The target was the metal-sulfur cluster assembly factor from Aerococcus.

Target sequence: MSVSANTYGIVFQGEAVNHQKVIMAQLLEVIDPELGIDFPNLGLIYEVDLNLAGECTVVMTLTTSACPLVFVIEKDFQEKLSQIAIIKAVTVTITFDPVWSIQRLSPFACVCLGMPIQG

Starting minibinder sequence: SELEDALLEDAEGYLRRKSRYIDRYERAVAAGEKVGSSPEQRALEARRYRRMVRMKGIVERVIAELRRRRAAR

In silico complex, binder last:
Amino acid sequence: MSVSANTYGIVFQGEAVNHQKVIMAQLLEVIDPELGIDFPNLGLIYEVDLNLAGECTVVMTLTTSACPLVFVIEKDFQEKLSQIAIIKAVTVTITFDPVWSIQRLSPFACVCLGMPIQG
Amino acid sequence: SELEDALLEDAEGYLRRKSRYIDRYERAVAAGEKVGSSPEQRALEARRYRRMVRMKGIVERVIAELRRRRAAR
Repeated sequence: MSVSANTYGIVFQGEAVNHQKVIMAQLLEVIDPELGIDFPNLGLIYEVDLNLAGECTVVMTLTTSACPLVFVIEKDFQEKLSQIAIIKAVTVTITFDPVWSIQRLSPFACVCLGMPIQG
Repeated sequence: SELEDALLEDAEGYLRRKSRYIDRYERAVAAGEKVGSSPEQRALEARRYRRMVRMKGIVERVIAELRRRRAAR
């Protein structure tokens, strides 16, 4: 099944397709503690899947190895997404495939970081 | 331009969301509360606060410039 990414580069799958606006509102509240910018604008979230049992999986990457912070970042995603009634459990999966590229930064993130807007 | 208008909207949204976090953090500290349930969480929250204060300043300047450019159109 072909599913296109949204403007943040996030592919919504399963029941998440039907709840994109409320999920995005919560994702925008989760801030990278090193950069002070939310993960969607950094292009670090690849997928959000929600099954019929209410189990939500966030597939994302990190720009740096931040092992001590991964657990706390996962907890933050869990806290925000669990505010959505149909989401009963949240798992965060860290992947480095595909490799993150600077092209994934939103125009807003580029401006905030003092970088040229990526094309 | 359409890009500049979209950037302004994003910047204003960011500022609203982060000002809430910043205000809550500052009020909690002023009340003597520890923000975070563990030493690791407290360190994360303090780092988030410092980074968001810095970024808030940047975003405020971005908003001011974008509004100036919009007014000049």

Every structure and every effect on binding described here was computed, not measured.

The first step changed Q to E at position 41, in the binder's second helix, where the glutamine only grazed target K75. The variant ranked better than the start and became the baseline. E41 made no steady contact with the target, and binder K18 lost its hydrogen bond to the backbone of target L28, so the contacts did not explain the gain.

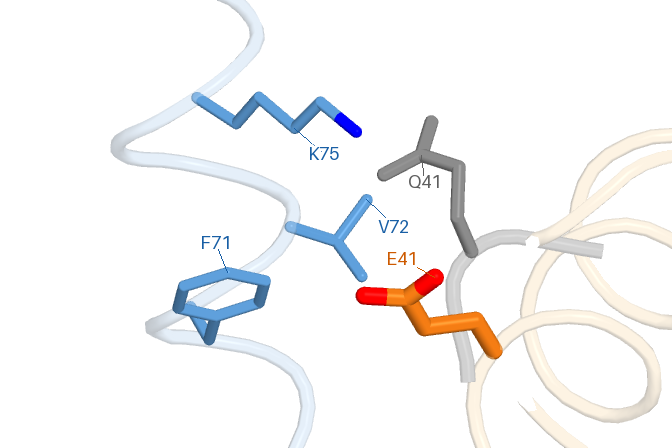
Q to E at position 41 near target F71, V72 and K75, with the old side chain in gray, the new one in orange and target residues in blue. The close-ups each come from a single predicted structure, whose polar contacts are dashed; some don't hold up in repeat predictions, and the text doesn't count them.

Next came L to I at position 7, in the first helix, where the leucine rested against target P107, F108 and V111. This mutation was superior by the score and was carried forward. I7 touched the same residues, and binder K18 regained its hydrogen bond to the backbone of target L28. Isoleucine branches closer to the backbone than leucine, a shape that may have suited this hydrophobic patch.

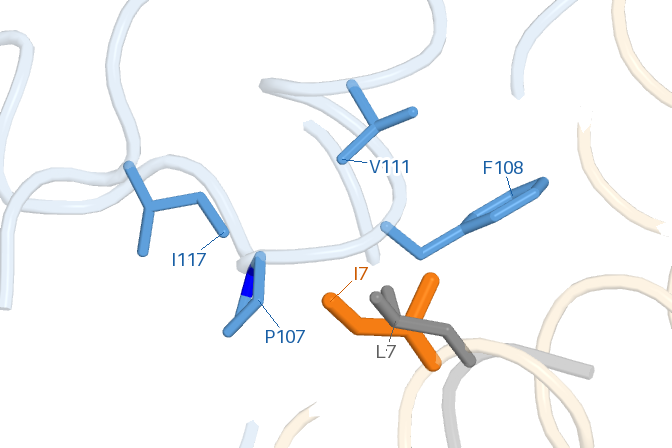
L to I at position 7, with target P107, F108, V111 and I117.

One turn along the same helix, the mutation was D to E at position 10, whose aspartate lay against target F108. The result ranked better and became the new baseline. E10 kept that contact and also reached target Y8 and N41, packing against both and forming hydrogen bonds with them. The extra methylene probably brought the carboxylate within range of these partners, outweighing the nearby like charge of target D38.

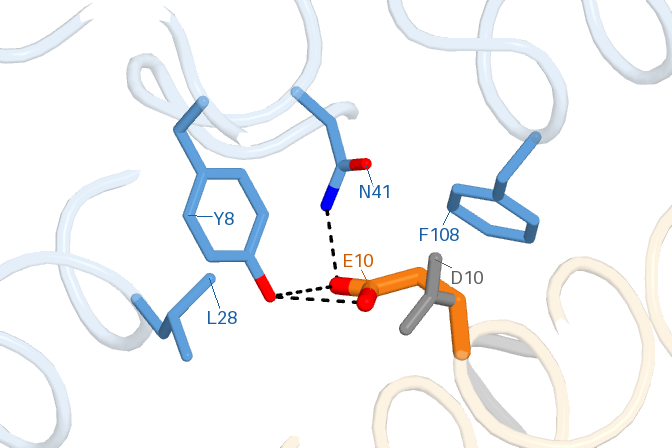
D to E at position 10, with target Y8, L28, N41 and F108.

The following step tried M to P at position 55, in the second helix, where the methionine sat against target I37 and C112. It ranked far worse, and the baseline stood. P55 had no steady target contact. Elsewhere, binder I7 lost target F108, binder K18 lost target I31 and binder I58 lost target C112, although binder E41, R48 and M52 picked up new contacts. Proline lacks both methionine's reach and the backbone amide hydrogen that a helix needs, so it probably removed packing and distorted the helix as well.

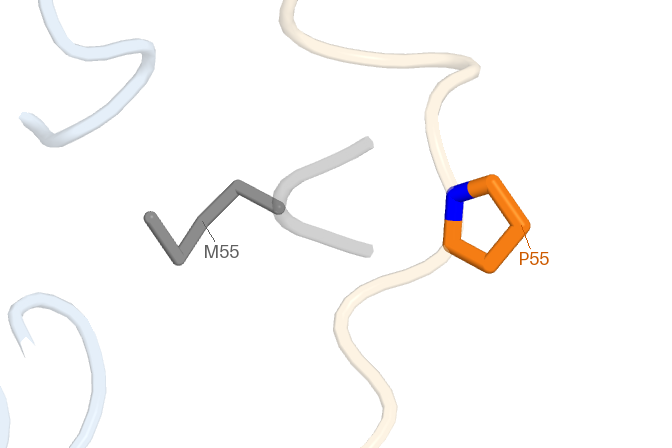
M to P at position 55, with the old binder laid onto the new pose and no target residue close enough to draw.

Another step changed I to R at position 58, where the isoleucine touched target C112. The variant ranked about level with the baseline and was not kept. R58 formed a hydrogen bond to the backbone of that cysteine, which may have roughly repaid the lost hydrophobic contact.

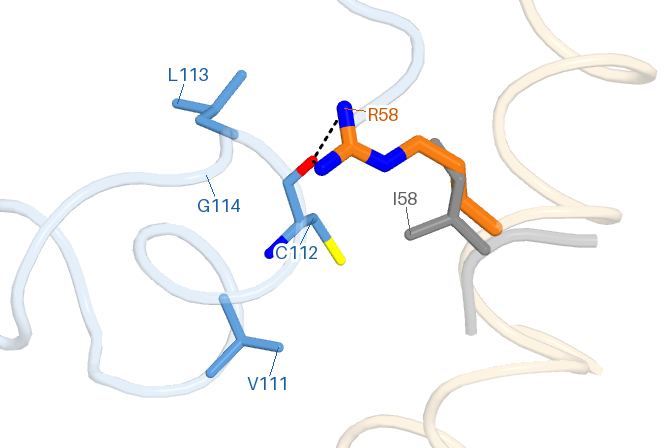
I to R at position 58, with target V111, C112, L113 and G114.

Two mutations then came together: R to F at position 17 and I to L at position 58. In the first helix, binder R17 lay along target L28 and E29, donated a hydrogen bond to the L28 backbone and formed a salt bridge with target D38, while binder I58 touched target C112. The pair was far inferior by the score and was dropped. L58 preserved the cysteine contact, but F17 only brushed target E29. A bulky aromatic ring may have been a poor match for this acidic part of the target, though neither mutation was tested alone.

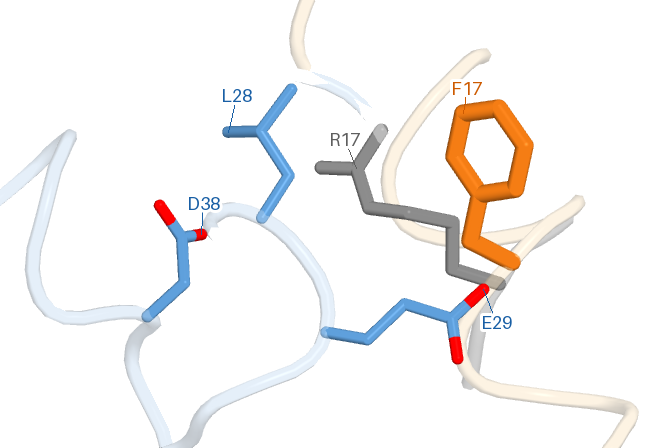
R to F at position 17, with target L28, E29 and D38.

The next mutation was E to Y at position 41. In the model of the current baseline, this glutamate formed a salt bridge with target K75. The ranking hardly moved, and E41 stayed. Y41 leaned on target V72 instead, suggesting that a nonpolar contact could stand in for a charge pair here.

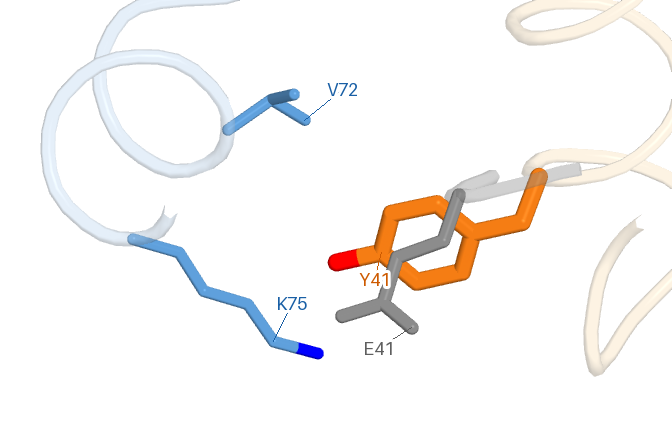
E to Y at position 41, with target V72 and K75.

A single mutation, R to V at position 17, again removed the arginine that engaged target L28, E29 and D38. It was comparable to the baseline by the score and was not adopted. V17 touched only target E29, but the neighboring binder K18 took over the salt bridge with target D38, which may have compensated. The arginine was therefore dispensable in this setting, and its loss alone was unlikely to explain the poor ranking of the variant carrying F17 and L58.

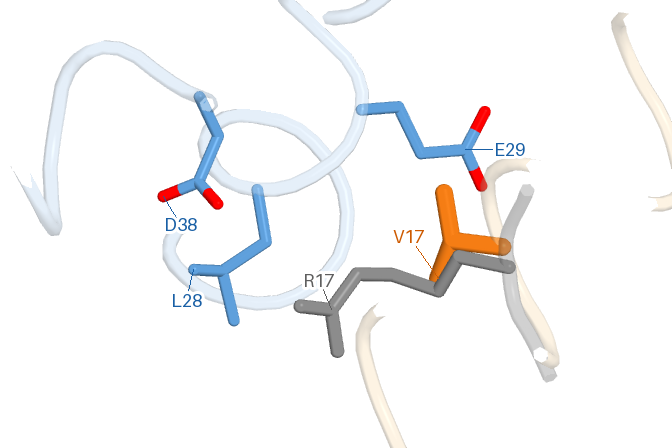
R to V at position 17, with target L28, E29 and D38.

Back in the second helix, M to Y at position 55 replaced the side chain nestled against target I37 and C112. This variant ranked far worse and was set aside. Y55 retained the cysteine contact but not the one with target I37, and binder I58 lost touch with target C112. Together with the proline result, this suggested that the site favored a long, flexible nonpolar chain that could mold itself to the surface.

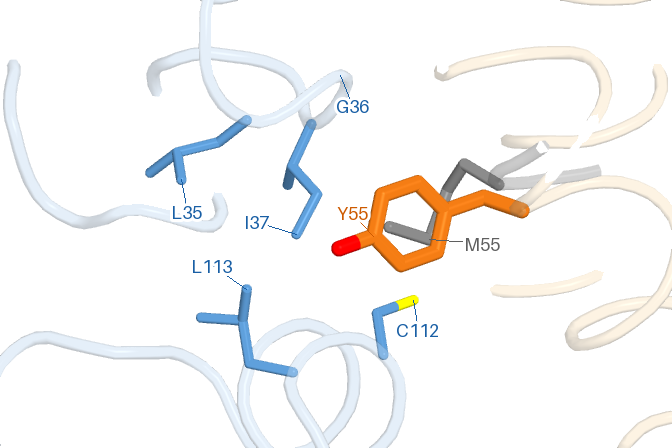
M to Y at position 55, with target L35, G36, I37, C112 and L113.

The step after that made the mutation A to Q at position 11, where the alanine's methyl group met target F108. By the score it was far inferior, so A11 remained. The variant could not be placed on the target with confidence, leaving no reliable new contacts to read. A plausible reason was that the first helix passed too close to the phenylalanine ring to leave room for a longer, polar side chain.

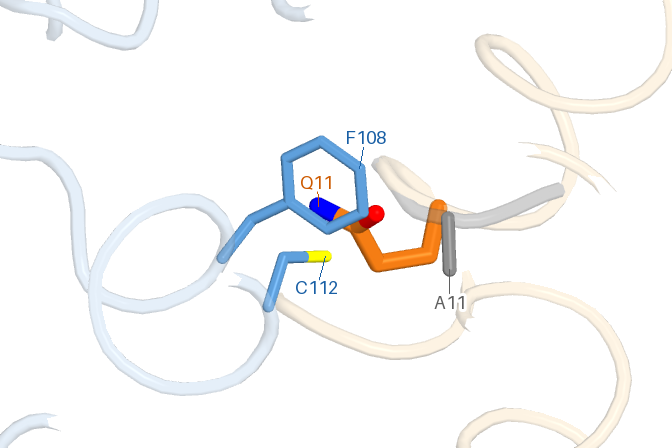
A to Q at position 11, with the variant laid onto the earlier design's pose beside target F108 and C112.

Both helices changed in the next step, with Y to S at position 14 and R to M at position 48. Binder Y14 had touched target F108 and hydrogen-bonded to the backbone of target G36, while binder R48 had lain against target I31 and formed a salt bridge with target D76. The combination ranked better, and both mutations entered the baseline. S14 still contacted target F108, and M48 settled against target P33. Binder K18 gave up its contact with target I31 and gained a hydrogen bond to the backbone of target G36. The smaller serine may have made room for that lysine, and methionine may have suited the nonpolar proline ring, but the gain could not be assigned to either mutation alone.

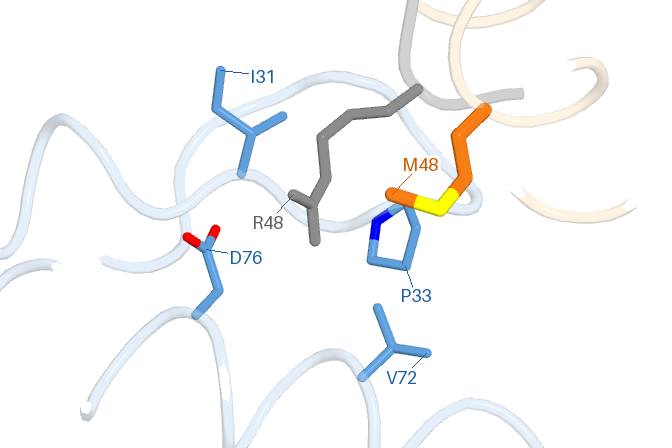
R to M at position 48, with target I31, P33, V72 and D76.

In the binder's loop, S to D at position 37 altered a residue with no lasting target contact. The variant ranked about the same and was not carried forward. D37 did not engage the target either, which probably explained why the added charge mattered so little.

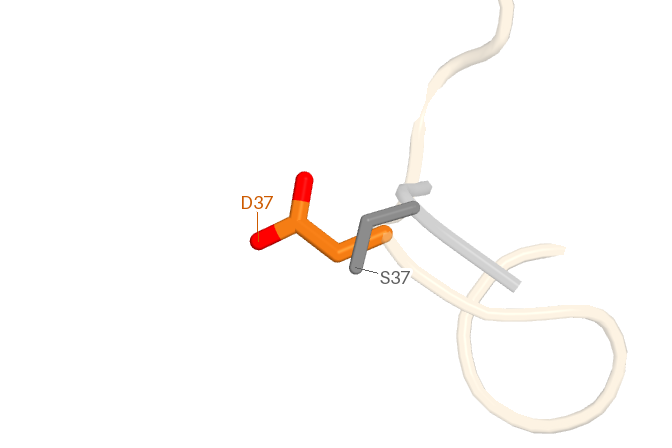
S to D at position 37, with no target residue near enough to be shown.

Another paired step combined I to V at position 7 with R to D at position 17. In the baseline, binder I7 touched target P107 and F108, and binder R17 still engaged target L28, E29 and D38. The variant ranked far worse and was discarded. Its modelled position on the target was too uncertain to interpret. Aspartate may have been repelled by target E29 and D38, and the shorter valine may have covered the hydrophobic patch less well, but the two effects could not be separated.

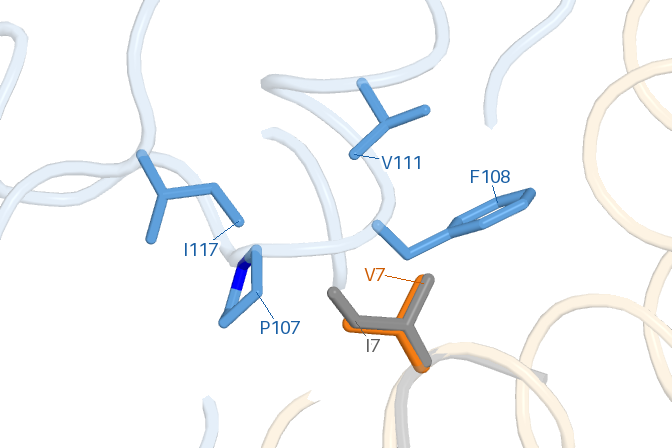
I to V at position 7, with target P107, F108, V111 and I117.

Then came L to Y at position 44, where the leucine in the second helix contacted target L69 and V72. The score barely distinguished it from the baseline, and L44 was retained. Y44 kept both contacts and added target P33. Binder E41 gained a salt bridge with target K75 and binder M48 reached target I31, while binder R17 lost its salt bridge with target D38. These changes may have offset one another, a reminder that added contacts need not improve a design.

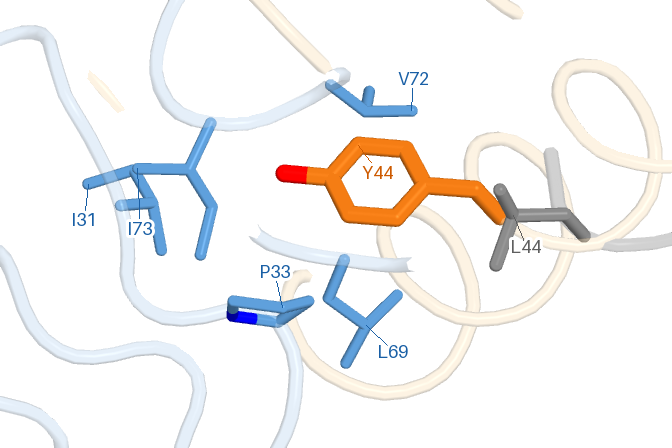
L to Y at position 44, with target I31, P33, L69, V72 and I73.

The mutation R to K at position 20 replaced a first-helix arginine that formed a salt bridge with target E29. The two designs ranked about equally, so the baseline was unchanged. K20 made the same salt bridge, suggesting that either positively charged group could serve.

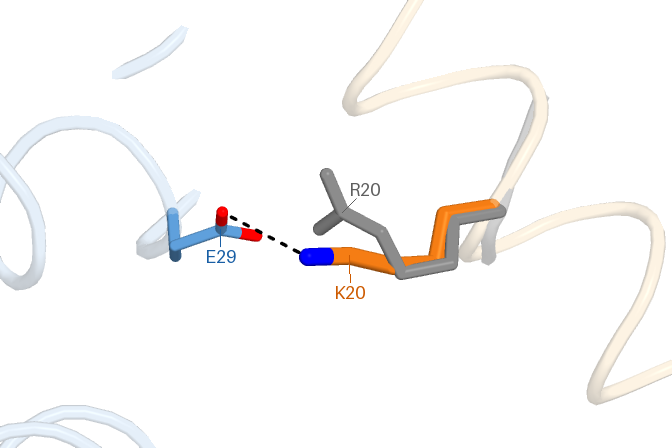
R to K at position 20, with target E29.

A further step changed E to R at position 10, where the glutamate touched target Y8, N41 and F108 and hydrogen-bonded to the first two. This was far inferior by the score, and E10 stayed. R10 still lay against target Y8 and F108, and it formed hydrogen bonds with target N41 and with both the side chain and backbone of target T7. These contacts did not readily explain the drop, especially as the like-charge pairing with target D38 was gone. Glutamate may simply have had the best length and geometry of the three residues tried.

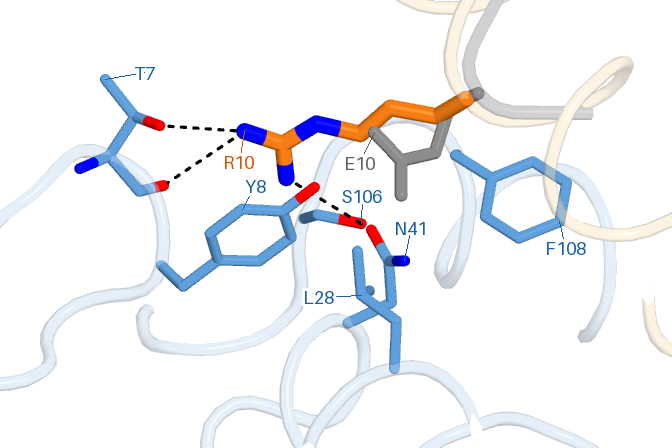
E to R at position 10, with target T7, Y8, L28, N41, S106 and F108.

The best design overall carried five mutations: L to I at position 7, D to E at position 10, Y to S at position 14, Q to E at position 41 and R to M at position 48. It ranked far better than the start, and its interface was predicted with confidence.

Final sequence: SELEDAILEEAEGSLRRKSRYIDRYERAVAAGEKVGSSPEERALEARMYRRMVRMKGIVERVIAELRRRRAAR

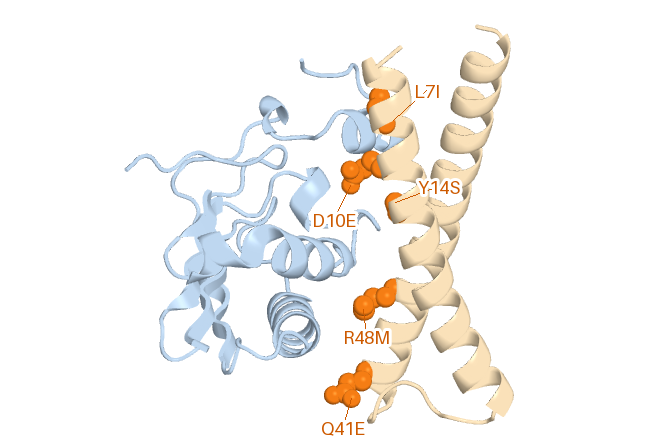
The whole final complex, with the target in pale blue, the binder in pale orange and the side chains that differ from the start as orange spheres.

Taken together, the predictions favored a binder that covered target P107, F108, V111 and C112 with closely fitting, mostly nonpolar side chains, supplied by binder L3, I7, A11, S14, M55, I58, V59 and V62. Within that group they preferred isoleucine at position 7, a small alanine at position 11 and a flexible methionine at position 55, which also reached target G36 and I37. Beside it they favored glutamate at position 10, hydrogen-bonded to target Y8 and N41, and the pairing of serine at position 14 with methionine at position 48. Binder L44, M48 and M52 covered further nonpolar surface at target I31, P33, L69 and V72, while binder R17 and R20 met the acidic target D38 and E29, and binder K18 bonded to the backbone of target G36.

There was room, without clear benefit, for valine at binder position 17, lysine at 20, aspartate at 37, tyrosine at 41 or 44, and arginine at 58. The predictions argued against proline or tyrosine at position 55, glutamine at 11 and arginine at 10, and against the binder combinations of F17 with L58 and V7 with D17.